Designing a minibinder against a Bacteroides leucine-rich repeat protein

The target is a leucine-rich repeat domain-containing protein from Bacteroides.

Target sequence, possibly a single domain: MIGCKYANCTGLSFLVFPKSLEYIGNYSFDGCSGLVNLYIGDNISYIGHCAFGHCANLEEVTLSENVASIQHNAFKESLNLRTIYCRSKNPPSVLEKHWHGSNKRSMNLYVPKGFSNRYKIQEGWRFFNIYEEDI

Starting binder: DAKELILILDIYEVDPERKEKIVSLFKSGGISDEELFEAVQEAQERAGGSDEAFVENLARLIAELAERRR

The two are predicted to dock like this:
């Protein structure tokens, strides 16, 4: 059981994910305002609805190379989120066309060298400020 | 505080009896959040991507810290 188990953990300052974990459930870490930097584990392919919603102090997220699907509102109301490192060569499927919770300043997206063009044409990603990084 | 340790052990699906033992050592040892963070990072570095090795390393490091406090 993964949904809502850890919601509103305001004192939670860091997360580590086992290699065996392949998905993060709906609302799993909703309201975890202690998180500032988030590294999504290497084998996680799916991030559920509102999984990191209302993470008010979250600034940076690193998505693994295996991430394939990000559900609606995964980062809803994470108003300080400014930077995403997406280590996947292929843009994950994102159900929300516009990222919720981000401030209106431009959001930065870093992707692997040679693959930014895939993101620039992909729904849900193409409106980021997209850079290539050796990640 | 044991909340972060409990969360980590839950996410790694550590057996309840083993989890209780590790958490008890953590509490009795007066281990700080900073010490836990460092132990988690060392356990992760040594694990080589093995979840079982991570849990074993973390348990050992917590026991060592608790022993120092006696």

Every structure and binding outcome here is computed, with no measurement behind it.

Round 1 makes L7E and D10N in the binder's first helix. The starting design, our initial template, cannot be placed reliably on the target, so its contacts are unknown. Relative to it, the variant is predicted to bind worse. It too lacks a reliable placement, leaving the loss unexplained.

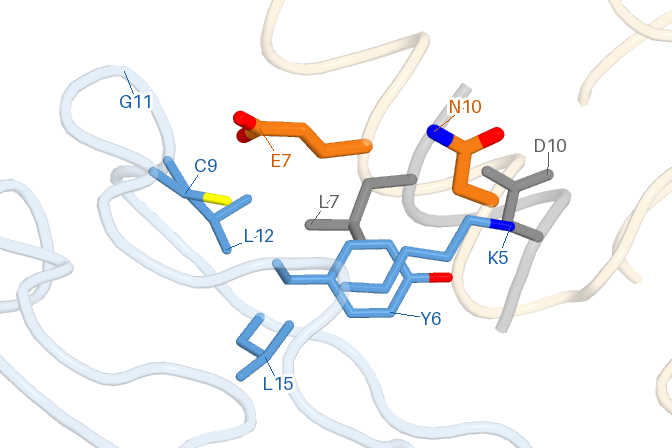
L7E and D10N, with old side chains gray, new ones orange, and target residues including K5, Y6 and L12 blue. These views use one predicted model apiece and draw its polar contacts as dashes; the text counts only contacts that most of the models share.

Round 2 tries D51E, lengthening an acidic side chain in helix 4. Predicted affinity decreases, with no trustworthy contacts to say why.

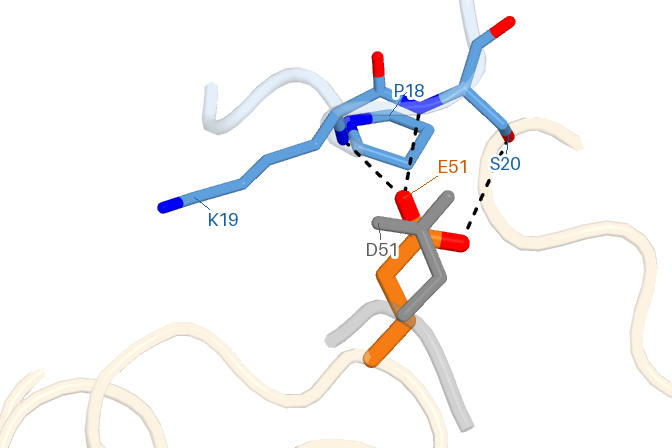
D51E with target P18, K19 and S20.

Round 3 combines L7P with F37N and V40R in helix 3. Binding is expected to be diminished. Placement remains uncertain, though proline generally disrupts helices and the other substitutions remove hydrophobic side chains.

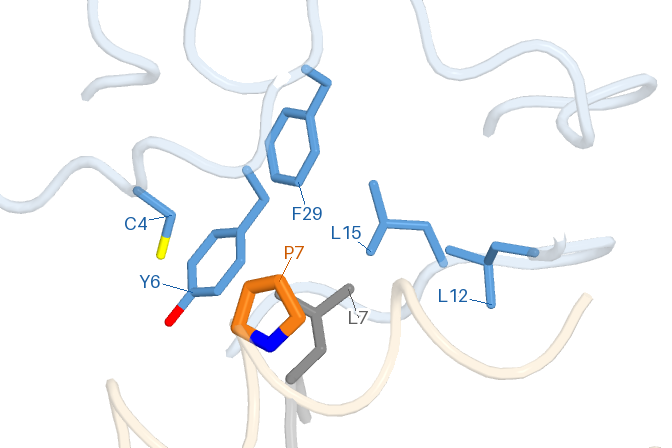
L7P with target Y6, L12, L15 and F29.

Round 4 replaces two charged residues through K3I in helix 1 and D33N in helix 3. The pair boosts predicted affinity, and this design becomes the template. The binder now takes a well-defined position, with I3 grazing target G11 and L12 and N33 hydrogen bonding to target S13. Shedding charge beside a largely nonpolar patch may help, but neither substitution can be credited alone.

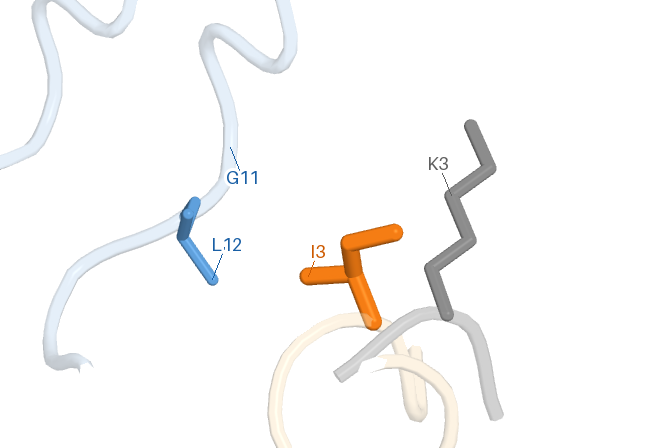
K3I with target G11 and L12.

Round 5 makes E4D, I8V and V40L. Binder E4 lies against target L12 and F14 and hydrogen bonds to the side chain and backbone of S13, while I8 and V40 both meet target V16. Relative to the template, the variant is predicted to bind far worse. Its position becomes uncertain, suggesting that side-chain length matters here even when chemistry is conserved.

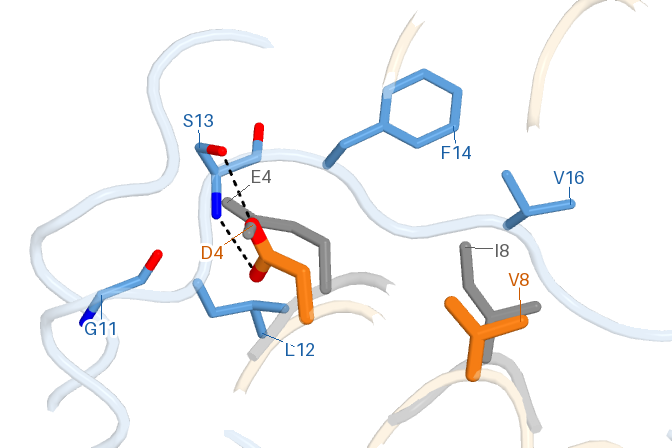
E4D and I8V with target S13, F14 and V16.

Round 6 tries L7R, I8F and Y12I. Binder L7 nestles among target Y6, L12, L15 and F29, I8 meets target V16, and Y12 covers target V16, F17 and P18. Computed affinity falls sharply, and no dependable arrangement survives. Putting arginine among hydrophobic residues is one plausible cause.

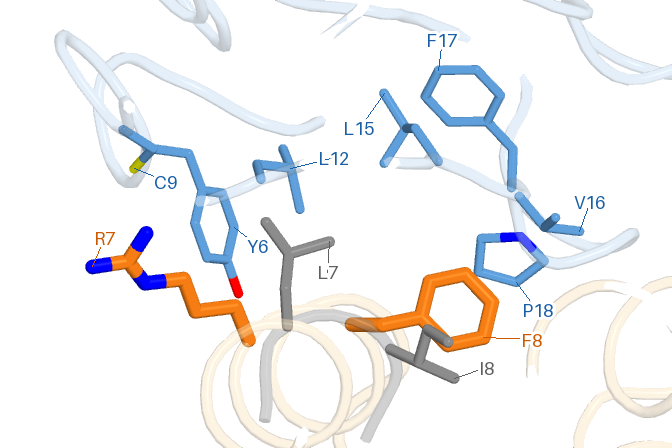
L7R and I8F with target Y6, L12, L15 and V16.

Round 7 makes E4N alone, replacing the glutamate that touches target L12, S13 and F14. Binding is expected to improve, and N4 joins the template. Asparagine keeps the hydrogen bonds to target S13 and the packing against F14, and adds a bond to the F14 backbone. Binder I3 settles onto target G11, while N33 loses its bond to target S13. An amide both donates and accepts hydrogen bonds, which probably suits this loop's backbone better than a carboxylate does.

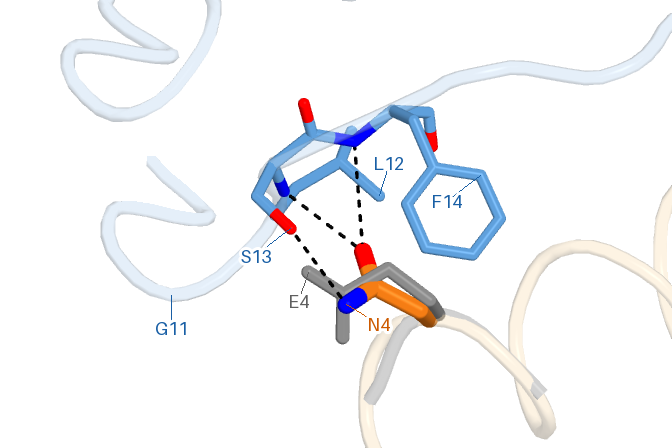
E4N with target L12, S13 and F14.

Round 8 changes helix 3 with L36H, F37I and Q44R. Binder L36 and F37 rest on target F14, and Q44 skims target V16. The set compromises predicted affinity. The replacements keep the same partners, so the contacts do not explain the decline.

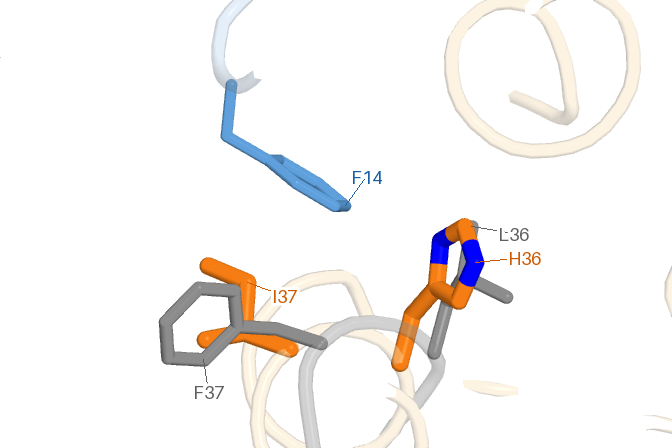
L36H and F37I with target F14.

Round 9 isolates I8F, enlarging a residue that rests on target V16. Relative to the template, the variant is expected to bind much worse. The ring lies against target F14 and L15 instead, and binder N4 trades its backbone partner F14 for target G11. The extra bulk appears to distort the surrounding fit.

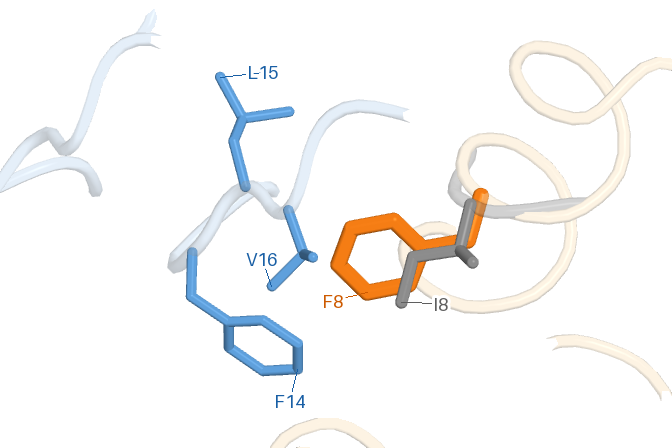
I8F with target F14, L15 and V16.

Round 10 pairs Y12V with N33L. Binder Y12 spans target V16 to P18 and hydrogen bonds to the F17 backbone, whereas N33 only brushes target F14. Modelled affinity drops steeply, and the binder's position becomes unclear. Losing the ring seems the likelier cause, given how much more it touches.

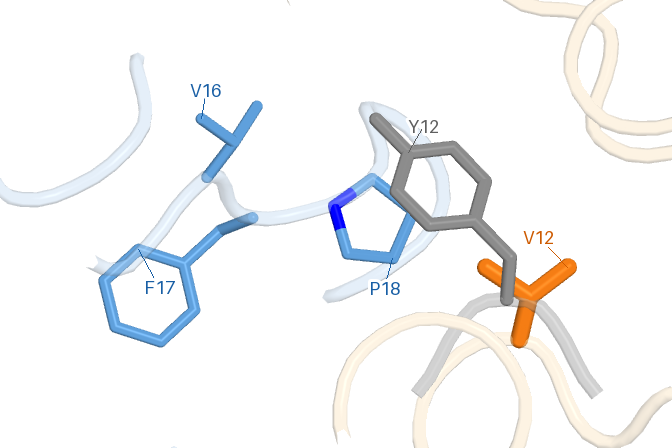
Y12V with target V16, F17 and P18.

Round 11 tries D51E on the current template. Binder D51 sits against target P18 and K19, hydrogen bonding to the K19 and S20 backbone and the S20 side chain. Weaker binding is expected. Glutamate holds target P18 and S20 but releases K19. Binder I11 also leaves target Y6, and Y12 loses its hydrogen bond. The longer side chain probably fits this loop less closely.

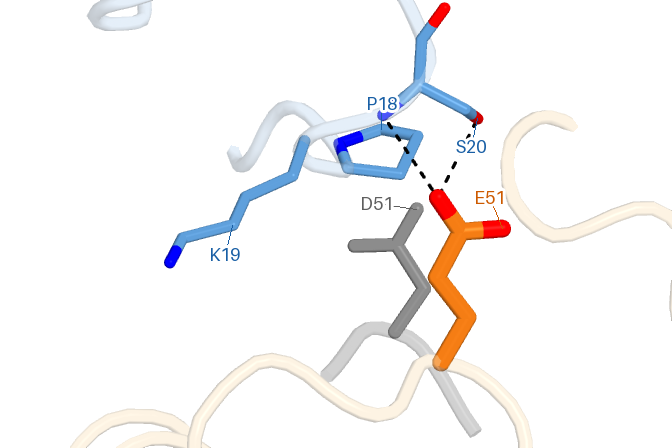
D51E with target P18, K19 and S20.

Round 12 makes I3M, I11V and D51S. Binder I3 touches target G11, I11 meets target I2, Y6 and P18, and D51 holds target P18 to S20. Together the substitutions reduce predicted affinity. M3 adds target C9 and L12, and V11 exchanges target Y6 for F17, but S51 keeps only a faint touch on target P18. Losing the aspartate's hydrogen bonds may outweigh the added packing.

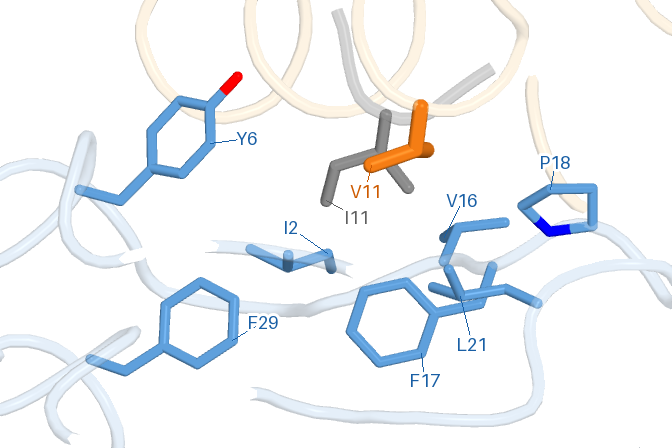
I11V with target I2, Y6, F17 and P18.

Round 13 combines L7F, I8E and F37I, whose original residues touch the target's cluster around L12, its V16 and its F14, respectively. This variant is predicted to bind far worse than the template. Those partners remain, and E8 even hydrogen bonds to the target's V16 backbone, although binder Y12 loses its hydrogen bond. Burying a charge at position 8 or crowding position 7 could be responsible.

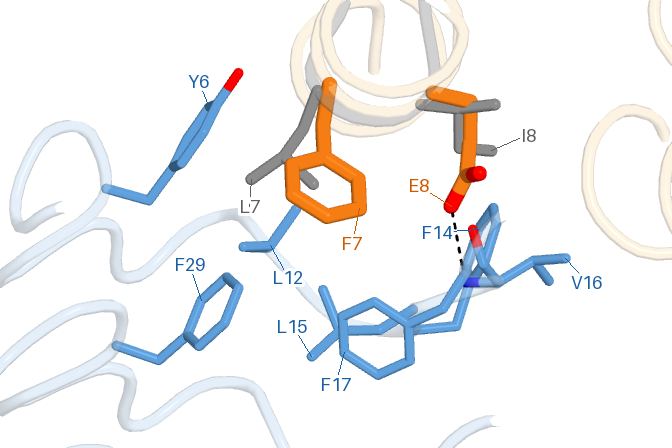
L7F and I8E with target Y6, L12, V16 and F29.

Round 14 tries I3V and F54N. Binder I3 rests on target G11, and F54, in helix 4, just reaches target V16. Predicted affinity decreases greatly. V3 retains its partner, N54 makes no lasting target contact, and binder Y12 loses its hydrogen bond. These modest changes hardly explain the drop; perhaps F54 supports the binder's own fold.

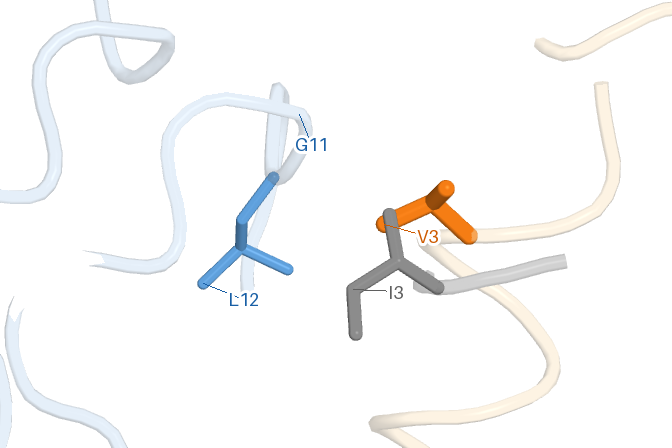
I3V with target G11 and L12.

Round 15 makes Y12K alone, replacing the ring over target V16, F17 and P18. Binding is expected to be greatly diminished, and the binder can no longer be placed reliably. A flexible, charged lysine is presumably a poor cover for this nonpolar surface.

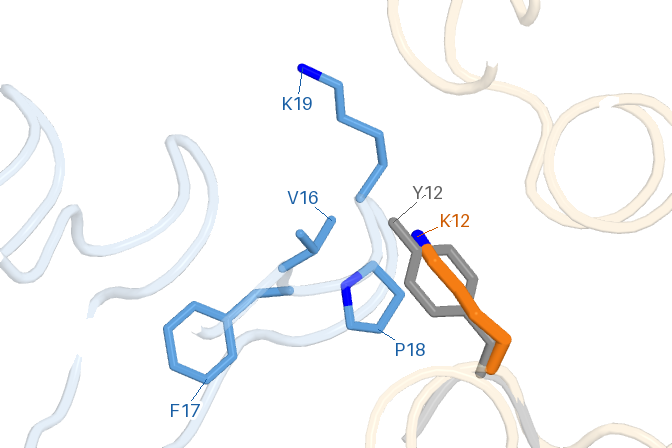
Y12K with target V16, F17, P18 and K19.

Round 16 introduces N4M, N33V and V40L. Binder N4 hydrogen bonds to target S13 and F14, N33 grazes target F14, and V40 meets target V16. The combination severely compromises modelled affinity and leaves no clear arrangement. Methionine cannot reproduce the amide's bonds, a likely cost, though the other substitutions may contribute.

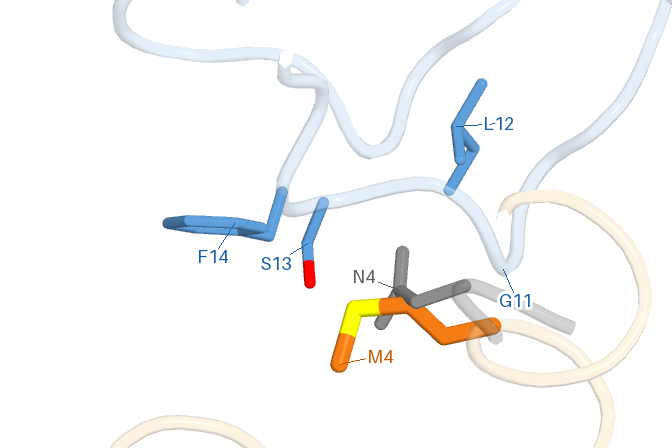
N4M with target L12, S13 and F14.

Round 17 pairs N4L with D51E, changing the residues bonded to target S13 and F14 and to target K19 and S20. Relative to the template, the variant is predicted to bind far worse, and its placement is uncertain. D51E alone costs less, which suggests that losing the N4 amide adds to the damage.

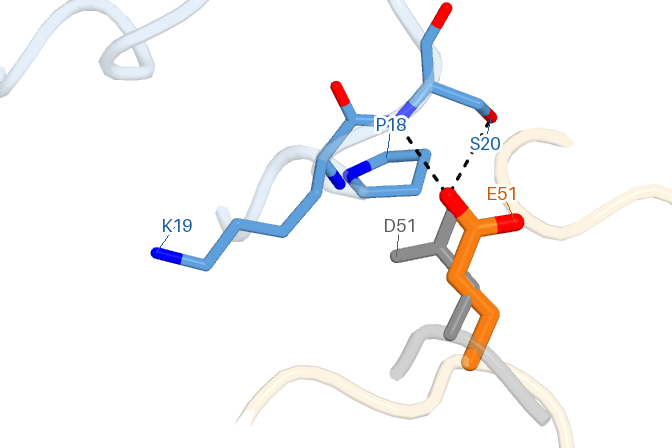
D51E with target P18, K19 and S20.

Round 18 makes L7V, Y12F and G49D. Binder L7 touches target Y6, L12, L15 and F29, Y12 covers target V16 to P18 and bonds to the F17 backbone, and G49, in a loop, skims target K19. Predicted affinity increases greatly, and all three substitutions are kept. V7 retains target Y6 and L12, F12 keeps the ring's packing without the hydrogen bond, and D49 still only grazes target K19. Binder I8, I11 and Q44 gain packing against target F14, F29 and V16, respectively. Smaller side chains may let the helices settle closer, and D49 may attract the lysine, but their contributions cannot be separated.

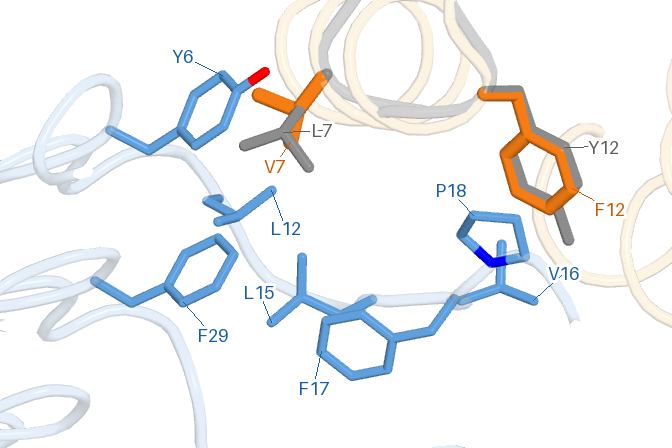
L7V and Y12F with target Y6, L12, V16, F17 and P18.

The best predicted design comes from round 18 and carries K3I, E4N, L7V, Y12F, D33N and G49D. It is expected to bind far better than the start.

Final binder: DAINLIVILDIFEVDPERKEKIVSLFKSGGISNEELFEAVQEAQERAGDSDEAFVENLARLIAELAERRR

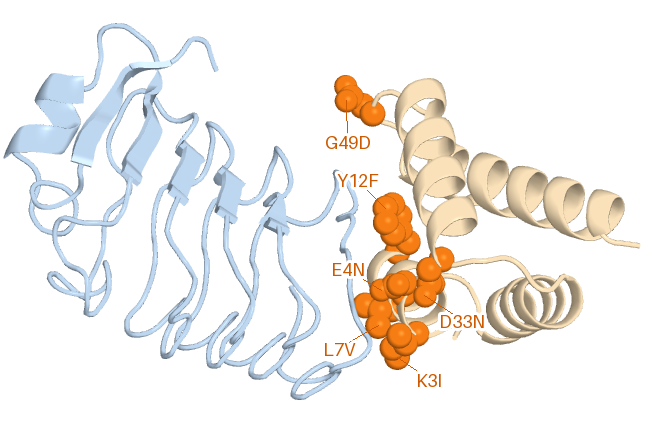
The final complex, with the target pale blue, the binder pale orange and side chains changed from the start as orange spheres.

For this target, the predictions favor hydrophobic packing across its loops, flanked by short polar side chains. Binder helix 1 carries most of the interface, with I3 on target G11, modest aliphatic residues at 7, 8 and 11, and an aromatic ring at 12, whose hydroxyl appears dispensable. In helix 3, L36 and F37 cover target F14, while V40 and Q44 meet target V16.

The favored polar residues are asparagine at binder position 4, bonding to target S13 and F14, and aspartate at 51, bonding to target K19 and S20. Binder D10 adds a modelled salt bridge to target K5. Single substitutions argue against phenylalanine at 8, lysine at 12 and glutamate at 51. Combined ones warn, less decisively, against charge at 7 or 8, proline or a ring at 7, hydrophobic residues at 4, and giving up F37 or F54.